The target was adenylyl-sulfate kinase from Actinomycetes.

Target sequence: MTLTADHPAVGALLVVSGLPGVGKTAVATEIARRVGGVHLSVDPVEEALLAAGLPPGWNLGVGAYEAVASMAAANVALGNTVVVDAVNDSEAARGTWSRVAEPVTFIVLTCSDPVEHRRRLEGRRRGFIRVPEPSWSKVCDRAANYVPWSGGYVEVDTCGLTVAEVCDRIGMKTPAAQRT

Starting binder: MSREEIVERIQELMRELEEVLAELIELNESGEDDGERKARLASRIRELVEEIRYYAEEAKKMQ

A model of the two together, with the target as the first chain:
Amino acid sequence: MTLTADHPAVGALLVVSGLPGVGKTAVATEIARRVGGVHLSVDPVEEALLAAGLPPGWNLGVGAYEAVASMAAANVALGNTVVVDAVNDSEAARGTWSRVAEPVTFIVLTCSDPVEHRRRLEGRRRGFIRVPEPSWSKVCDRAANYVPWSGGYVEVDTCGLTVAEVCDRIGMKTPAAQRT
Amino acid sequence: MSREEIVERIQELMRELEEVLAELIELNESGEDDGERKARLASRIRELVEEIRYYAEEAKKMQ
Repeated sequence: MTLTADHPAVGALLVVSGLPGVGKTAVATEIARRVGGVHLSVDPVEEALLAAGLPPGWNLGVGAYEAVASMAAANVALGNTVVVDAVNDSEAARGTWSRVAEPVTFIVLTCSDPVEHRRRLEGRRRGFIRVPEPSWSKVCDRAANYVPWSGGYVEVDTCGLTVAEVCDRIGMKTPAAQRT
Repeated sequence: MSREEIVERIQELMRELEEVLAELIELNESGEDDGERKARLASRIRELVEEIRYYAEEAKKMQ
């Protein structure tokens, strides 16, 4: 079944998760296009808040997730489908999205070939980039500390696949969304 | 408040949050170090986040 607005798994919120370099932003952008949804990304907000220093009463991880979660909640309240991309490497991060909407479709992207994963990460050129990509060693450190997903998610290995192929796989693997 | 009034308020808050976020991102990307302006924008983001969360919860209760 093609991943479109009519797909039974399309609810209020889809969350595309994974390490830097697995393609989560590109995939989330394409999903949003296919389903007519609003795409939101945590990483640019996190980078901006780090550069600014966090507001009083926020710590780093909470601040960016809470800011994007407020935008997601507002869009859900307006009747829009939201597609969020974030690393989501802790249960606290994942819990953010469950408080925004129900049901939530969690999608986890991996890249099983470390050579390809590194190539994707290091091959990204941002022309006039003001914030550097994380180094491969930083991504490996984050991978080592990435809390395993324990259920209620769809996993797709992006290695060797185009964005379109990844989205097609997500549509085939994702069960019907529960409506309330 | 009616649901329509709550929705209108959320739209106003969302527009401001989007503007403040865009300004903070642009200021960060410019490389110019205006720490006081960045701090004011970051503080405003927190205020807007809290207010949006409040109204989003109110809208959810009315569904």

All structures and binding effects here are computed estimates, and only experiments could confirm them.

## Candidate 1

M14G/V49I/R53Q was expected to be a weaker binder than the starting design, which remained the current lead. On the binder, Met14 had rested against target Met71 and Ala74, Val49 had met target Trp58 and Ala67, and Arg53 had formed a salt bridge with target Glu66. The candidate had no reliable bound model. Glycine removes a side chain and tends to loosen helices, while glutamine lacks arginine's charge, so either could have contributed.

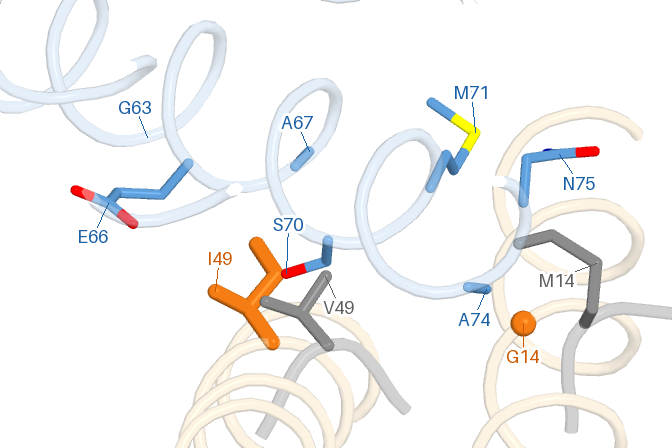
V49I and M14G are shown near target Ala67, Met71 and Ala74, with old side chains gray, new ones orange and target residues blue. In every panel, a dashed line is a polar contact in that particular model; the discussion ignores those that don't recur across predictions.

## Candidate 2

With I10L/I25M, predicted affinity rose, and this became the current lead. Binder Ile25 had only grazed target Pro44 and Ala48, whereas the longer, flexible methionine settled against both and reached Val45. That probably outweighed losses elsewhere, including binder Glu29's salt bridge with target Arg130. Binder Leu10 only brushed target Ala74 and Leu78, where isoleucine had sat firmly against Ala74, but neither substitution was tried alone.

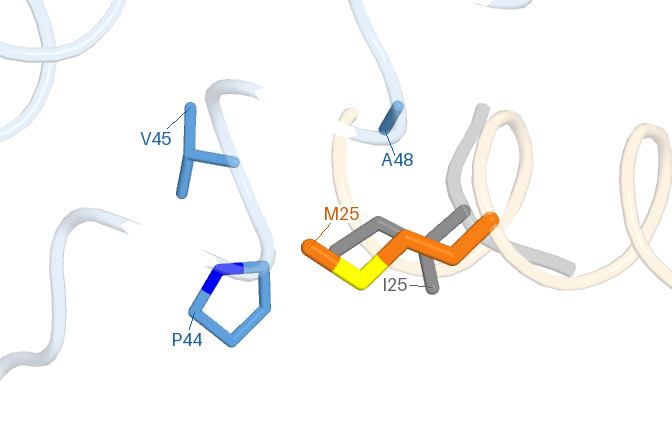
I25M is shown beside target Pro44, Val45 and Ala48.

## Candidate 3

L24Y/V49T was predicted to weaken binding greatly and was dropped. No dependable pose emerged. Binder Leu24 had lain against target Ala48 and Ala52, where a tyrosine ring may have been too bulky. Threonine kept the shape of binder Val49, which had contacted target Ala67 and Ser70, but introduced a hydroxyl that could be costly to bury.

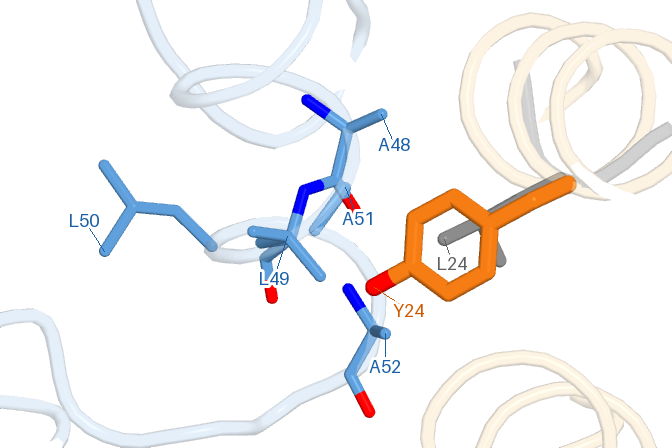
L24Y is overlaid on the earlier design's pose near target Ala48 and Ala52.

## Candidate 4

Q11H/L17Y/V49M was expected to be a much stronger binder and took over as the current lead. Binder His11 sat against target Leu78, which glutamine had only skimmed, and Tyr17 kept leucine's contact with target Met71. Binder Met49 retained Ala67, added Glu66 and made a backbone hydrogen bond to Ser70 on the target.

Binder Leu10 and Met14 also settled onto target Leu78, and Met14 regained Met71. Fuller coverage of this nonpolar surface probably explained the gain, though no single substitution could take the credit.

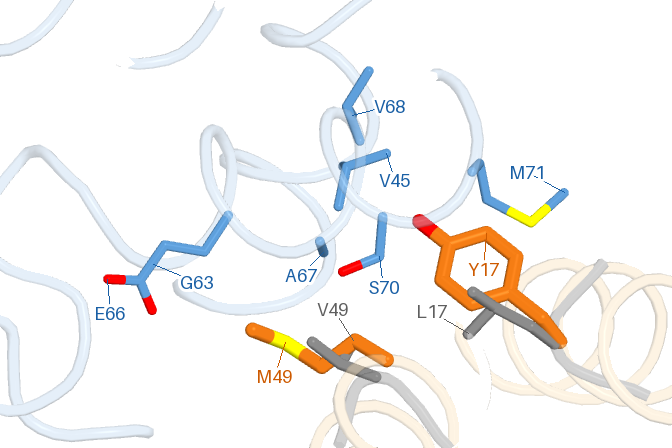
V49M and L17Y are shown near target Glu66, Ala67, Ser70 and Met71.

## Candidate 5

Predicted affinity fell sharply with I52M/A56T, which was set aside. Binder Met52 added target Met71 to isoleucine's contact with Ser70, but Thr56 held only Ala73 of the target's Ala73/Ala74 pair. On the binder's first helix, His11, Met25 and Asn28 each lost a contact, suggesting that the new side chains had shifted the whole binder.

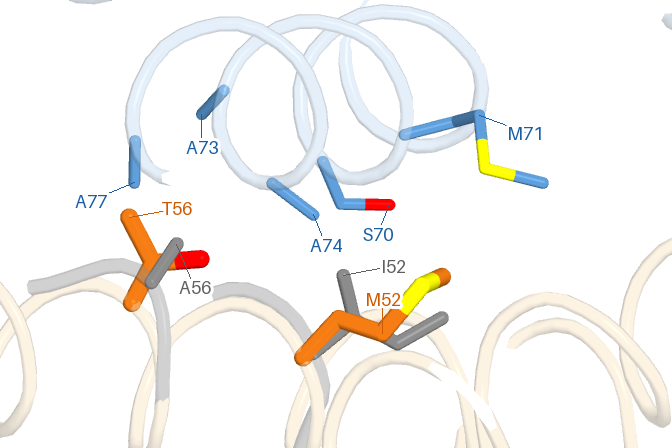
A56T and I52M are shown beside target Ser70, Met71, Ala73 and Ala74.

## Candidate 6

E29I/R46L left predicted affinity about the same, so the current lead stayed. Binder Ile29 leaned on target Ile129, where glutamate had merely brushed Phe128. Binder Leu46 gave up arginine's contact with target Trp58 and only grazed Gly63. The changes may have offset each other, or both positions may have mattered little.

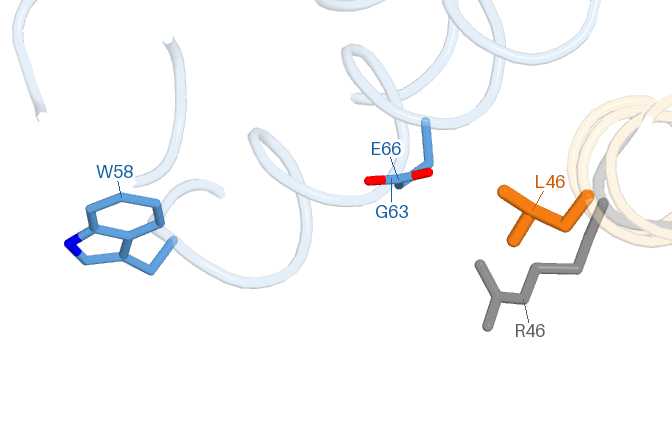
R46L is shown near target Trp58 and Gly63.

## Candidate 7

E18S/E29I/K38N was expected to hurt badly and was not kept. It could not be placed reliably on the target. Binder Glu18 had touched target Met71, and Lys38 had touched target Ala52, presumably through their carbon chains, which are shorter in serine and asparagine. Since E29I had appeared in candidate 6 without overall harm, the other substitutions were likelier causes.

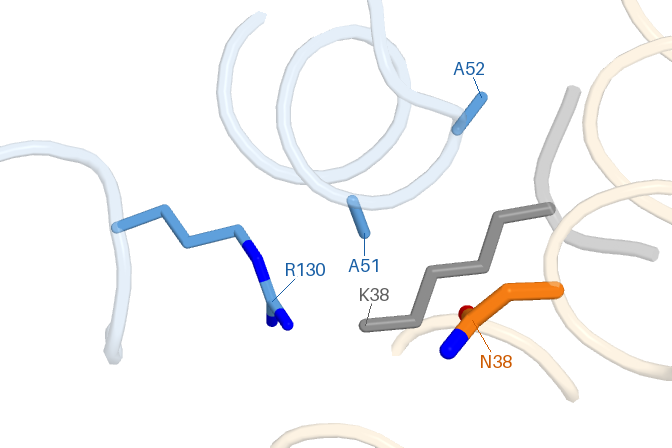
K38N is shown near target Ala51, Ala52 and Arg130.

## Candidate 8

For M14V/A56G, predicted affinity dropped steeply, and the current lead stood. Binder Met14 had spanned target Met71, Ala74 and Leu78, a reach valine probably could not match. Glycine removed the methyl group that binder Ala56 had set against target Ala73 and Ala74. The modelled pose became uncertain.

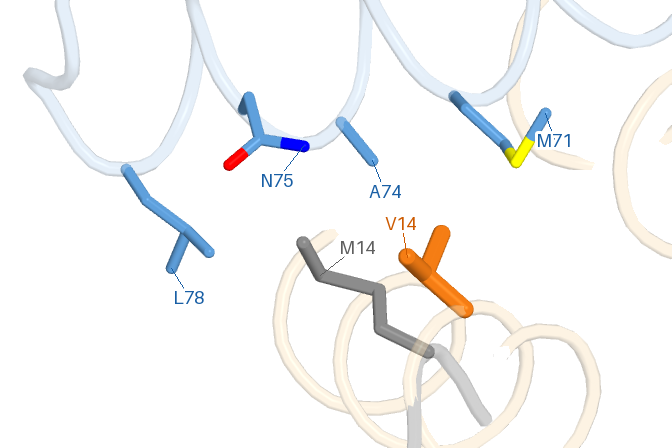
M14V is shown beside target Met71, Ala74 and Leu78.

## Candidate 9

V7L/Y17W was predicted to weaken binding and was not adopted. Binder Leu7 kept valine's contact with target Leu78, while Trp17 added target Ala67 to Met71. Binder Glu29 recovered its salt bridge with target Arg130, and Arg46 gained a hydrogen bond to target Gly57's backbone. However, binder Leu10, Ala56 and Gln63 lost their respective contacts with target Leu78, Ala74 and Ala77. The larger side chains may have eased the binder away from that patch.

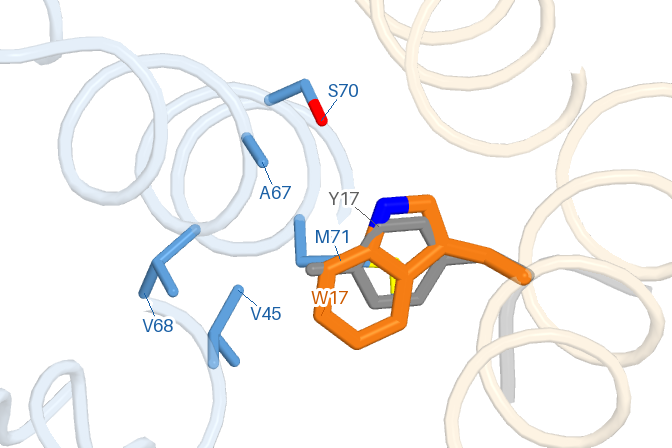
Y17W is shown beside target Ala67 and Met71.

## Candidate 10

L10I/E18V was expected to be a far weaker binder and was discarded. With no convincing pose, the fate of binder Leu10's contacts with target Ala74 and Leu78, and Glu18's with target Met71, was unclear. Isoleucine had been accommodated at position 10 in the starting design, which cast some suspicion on E18V, although the surroundings had since changed.

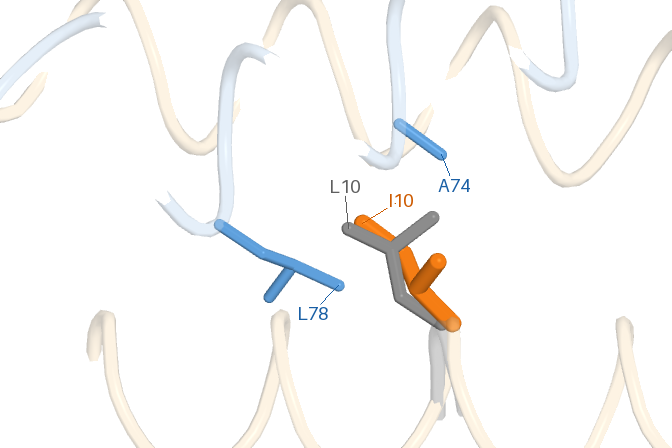
L10I is overlaid on the earlier design's pose beside target Ala74 and Leu78.

## Candidate 11

M14L/A56G was expected to hurt severely, leaving the current lead in place. Again the complex could not be modelled reliably. Leucine preserved binder Met14's nonpolar character, but its branched shape may have fitted poorly among target Met71, Ala74 and Leu78. Alternatively, A56G, shared with candidate 8, could have caused both losses.

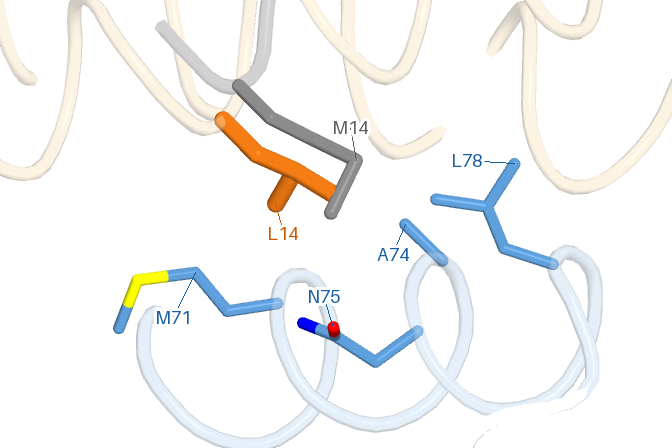
M14L is shown near target Met71, Ala74 and Leu78.

## Candidate 12

L24A/N28D/G31V lowered predicted affinity substantially and was not carried forward. The shorter binder Ala24 kept target Ala48 but lost Ala52. Binder Asn28 had contacted target Ala51 and hydrogen-bonded to Ala48's backbone. Aspartate, whose side chain cannot normally donate such a bond, only brushed target Arg130.

In the binder's loop, Val31 made no lasting contact, where glycine had grazed target Arg130. Binder Met25 lost target Pro44, and new contacts from binder Leu21, Met25 and Leu27 apparently did not compensate.

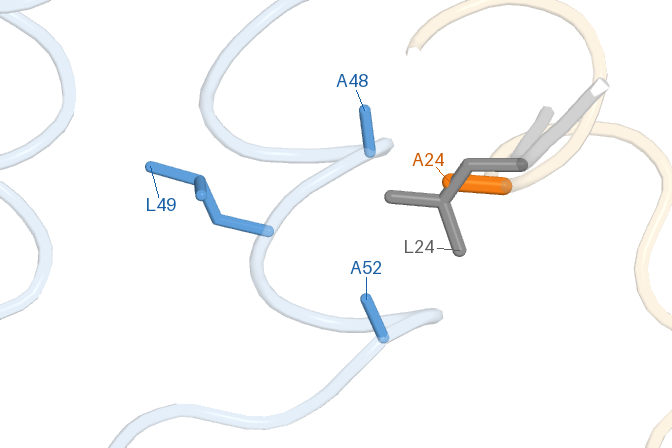
L24A is shown beside target Ala48, Leu49 and Ala52.

## Candidate 13

Y17L/E18M/M49V was predicted to weaken binding markedly, and the current lead was retained. No trustworthy pose was found. The reversions removed binder Tyr17's ring from target Met71 and shortened Met49, which had reached target Glu66. Yet leucine and valine had supported a pose earlier, so replacing binder Glu18, also beside Met71, may have added to the damage.

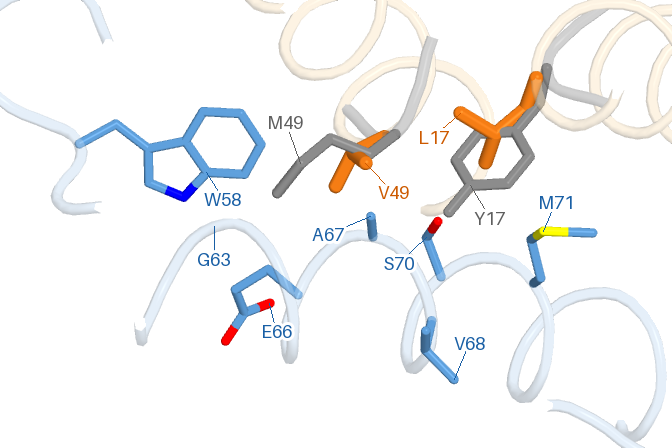
M49V and Y17L are shown near target Glu66, Ala67, Ser70 and Met71.

## Candidate 14

Predicted affinity fell a long way with A56K/Q63L, which was rejected. It lacked a credible bound model. A long, charged lysine probably suited the close fit of binder Ala56 against target Ala73 and Ala74 poorly. At the binder's C-terminus, leucine's side chain could not make hydrogen bonds like those from Gln63 to the backbone of target Ala9 and Ala77.

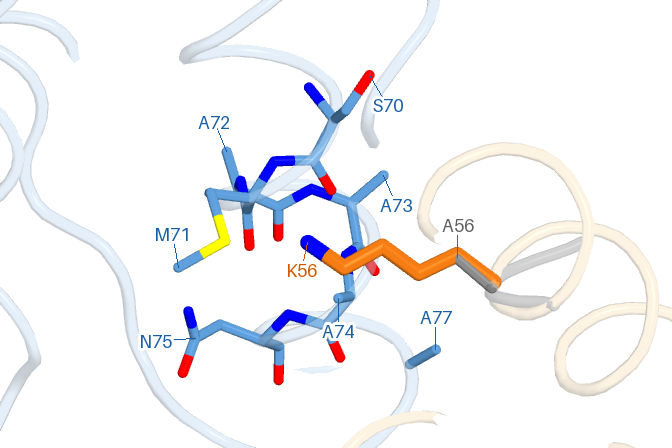
A56K is overlaid on the earlier design's pose near target Ala73, Ala74 and Ala77.

## Candidate 15

M14Q/Y17L was expected to be a much weaker binder and went no further. Its placement on the target was unresolved. Binder Met14 and Tyr17 had both covered target Met71. Glutamine roughly matches methionine's length but would bring a polar amide to that nonpolar surface, while leucine offers less area than tyrosine.

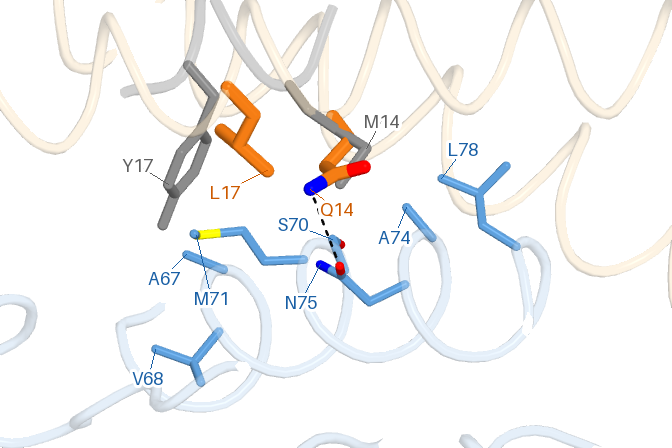
M14Q and Y17L are shown near target Met71, Ala74 and Leu78.

## Candidate 16

E29Q/A56G was expected to hurt considerably, so the current lead held. This candidate also lacked a reliable pose. Binder Glu29 had only skimmed target Phe128, and its replacement had been tolerated in candidate 6. A56G was therefore the likelier cause, perhaps by emptying the space against target Ala73 and Ala74 or destabilizing the binder's second helix.

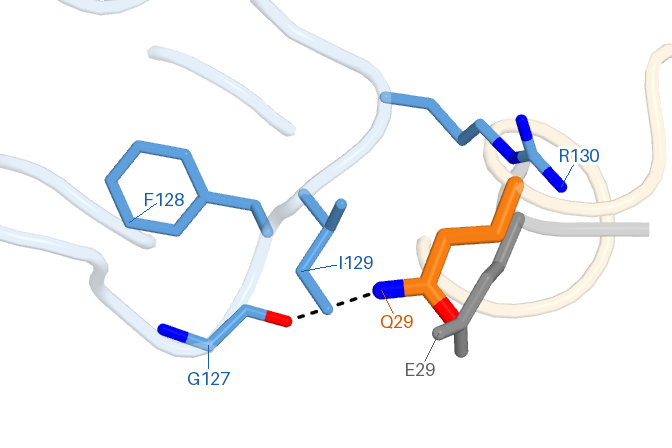
E29Q is shown near target Phe128, Ile129 and Arg130.

## The final design

Candidate 4 was the best overall, carrying I10L/Q11H/L17Y/I25M/V49M. Its interface was modelled confidently, and it was expected to be a far stronger binder than the starting design.

Final binder: MSREEIVERLHELMREYEEVLAELMELNESGEDDGERKARLASRIRELMEEIRYYAEEAKKMQ

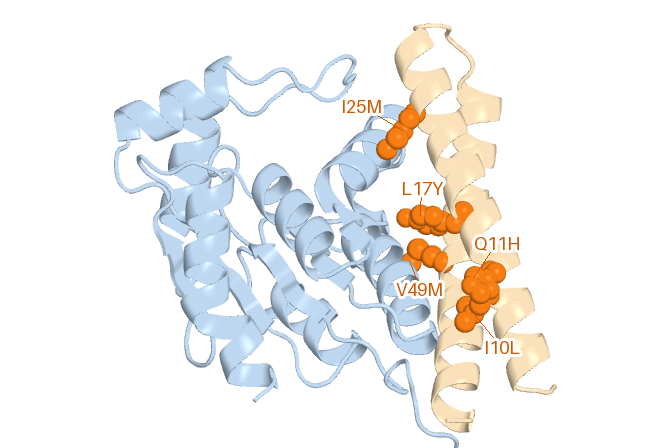
The final complex is shown with the target pale blue, the binder pale orange and side chains that differ from the start as orange spheres.

## What the target wants

The predictions favored close, largely nonpolar coverage of target Met71, Ala74 and Leu78, supplied by binder Val7, Leu10, His11, Met14, Tyr17 and Glu18. Flexible methionines were favored at binder position 25, against target Pro44 and Ala48, and at 49, against Glu66 and Ala67. Binder Leu24 suited target Ala48 and Ala52, Ile52 suited Ser70, and the small Ala56 suited Ala73 and Ala74. Binder Arg3, Asn28 and Gln63 supplied hydrogen bonds to the target's backbone, whereas the salt bridges appeared dispensable.

The predictions argued against glycine or larger residues at binder position 56, much smaller or bulkier residues at 24, and replacing Met14 or Glu18. Added bulk also fared poorly when it cost contacts around target Ala74 and Leu78. Because every candidate combined substitutions, each of these preferences remained an inference.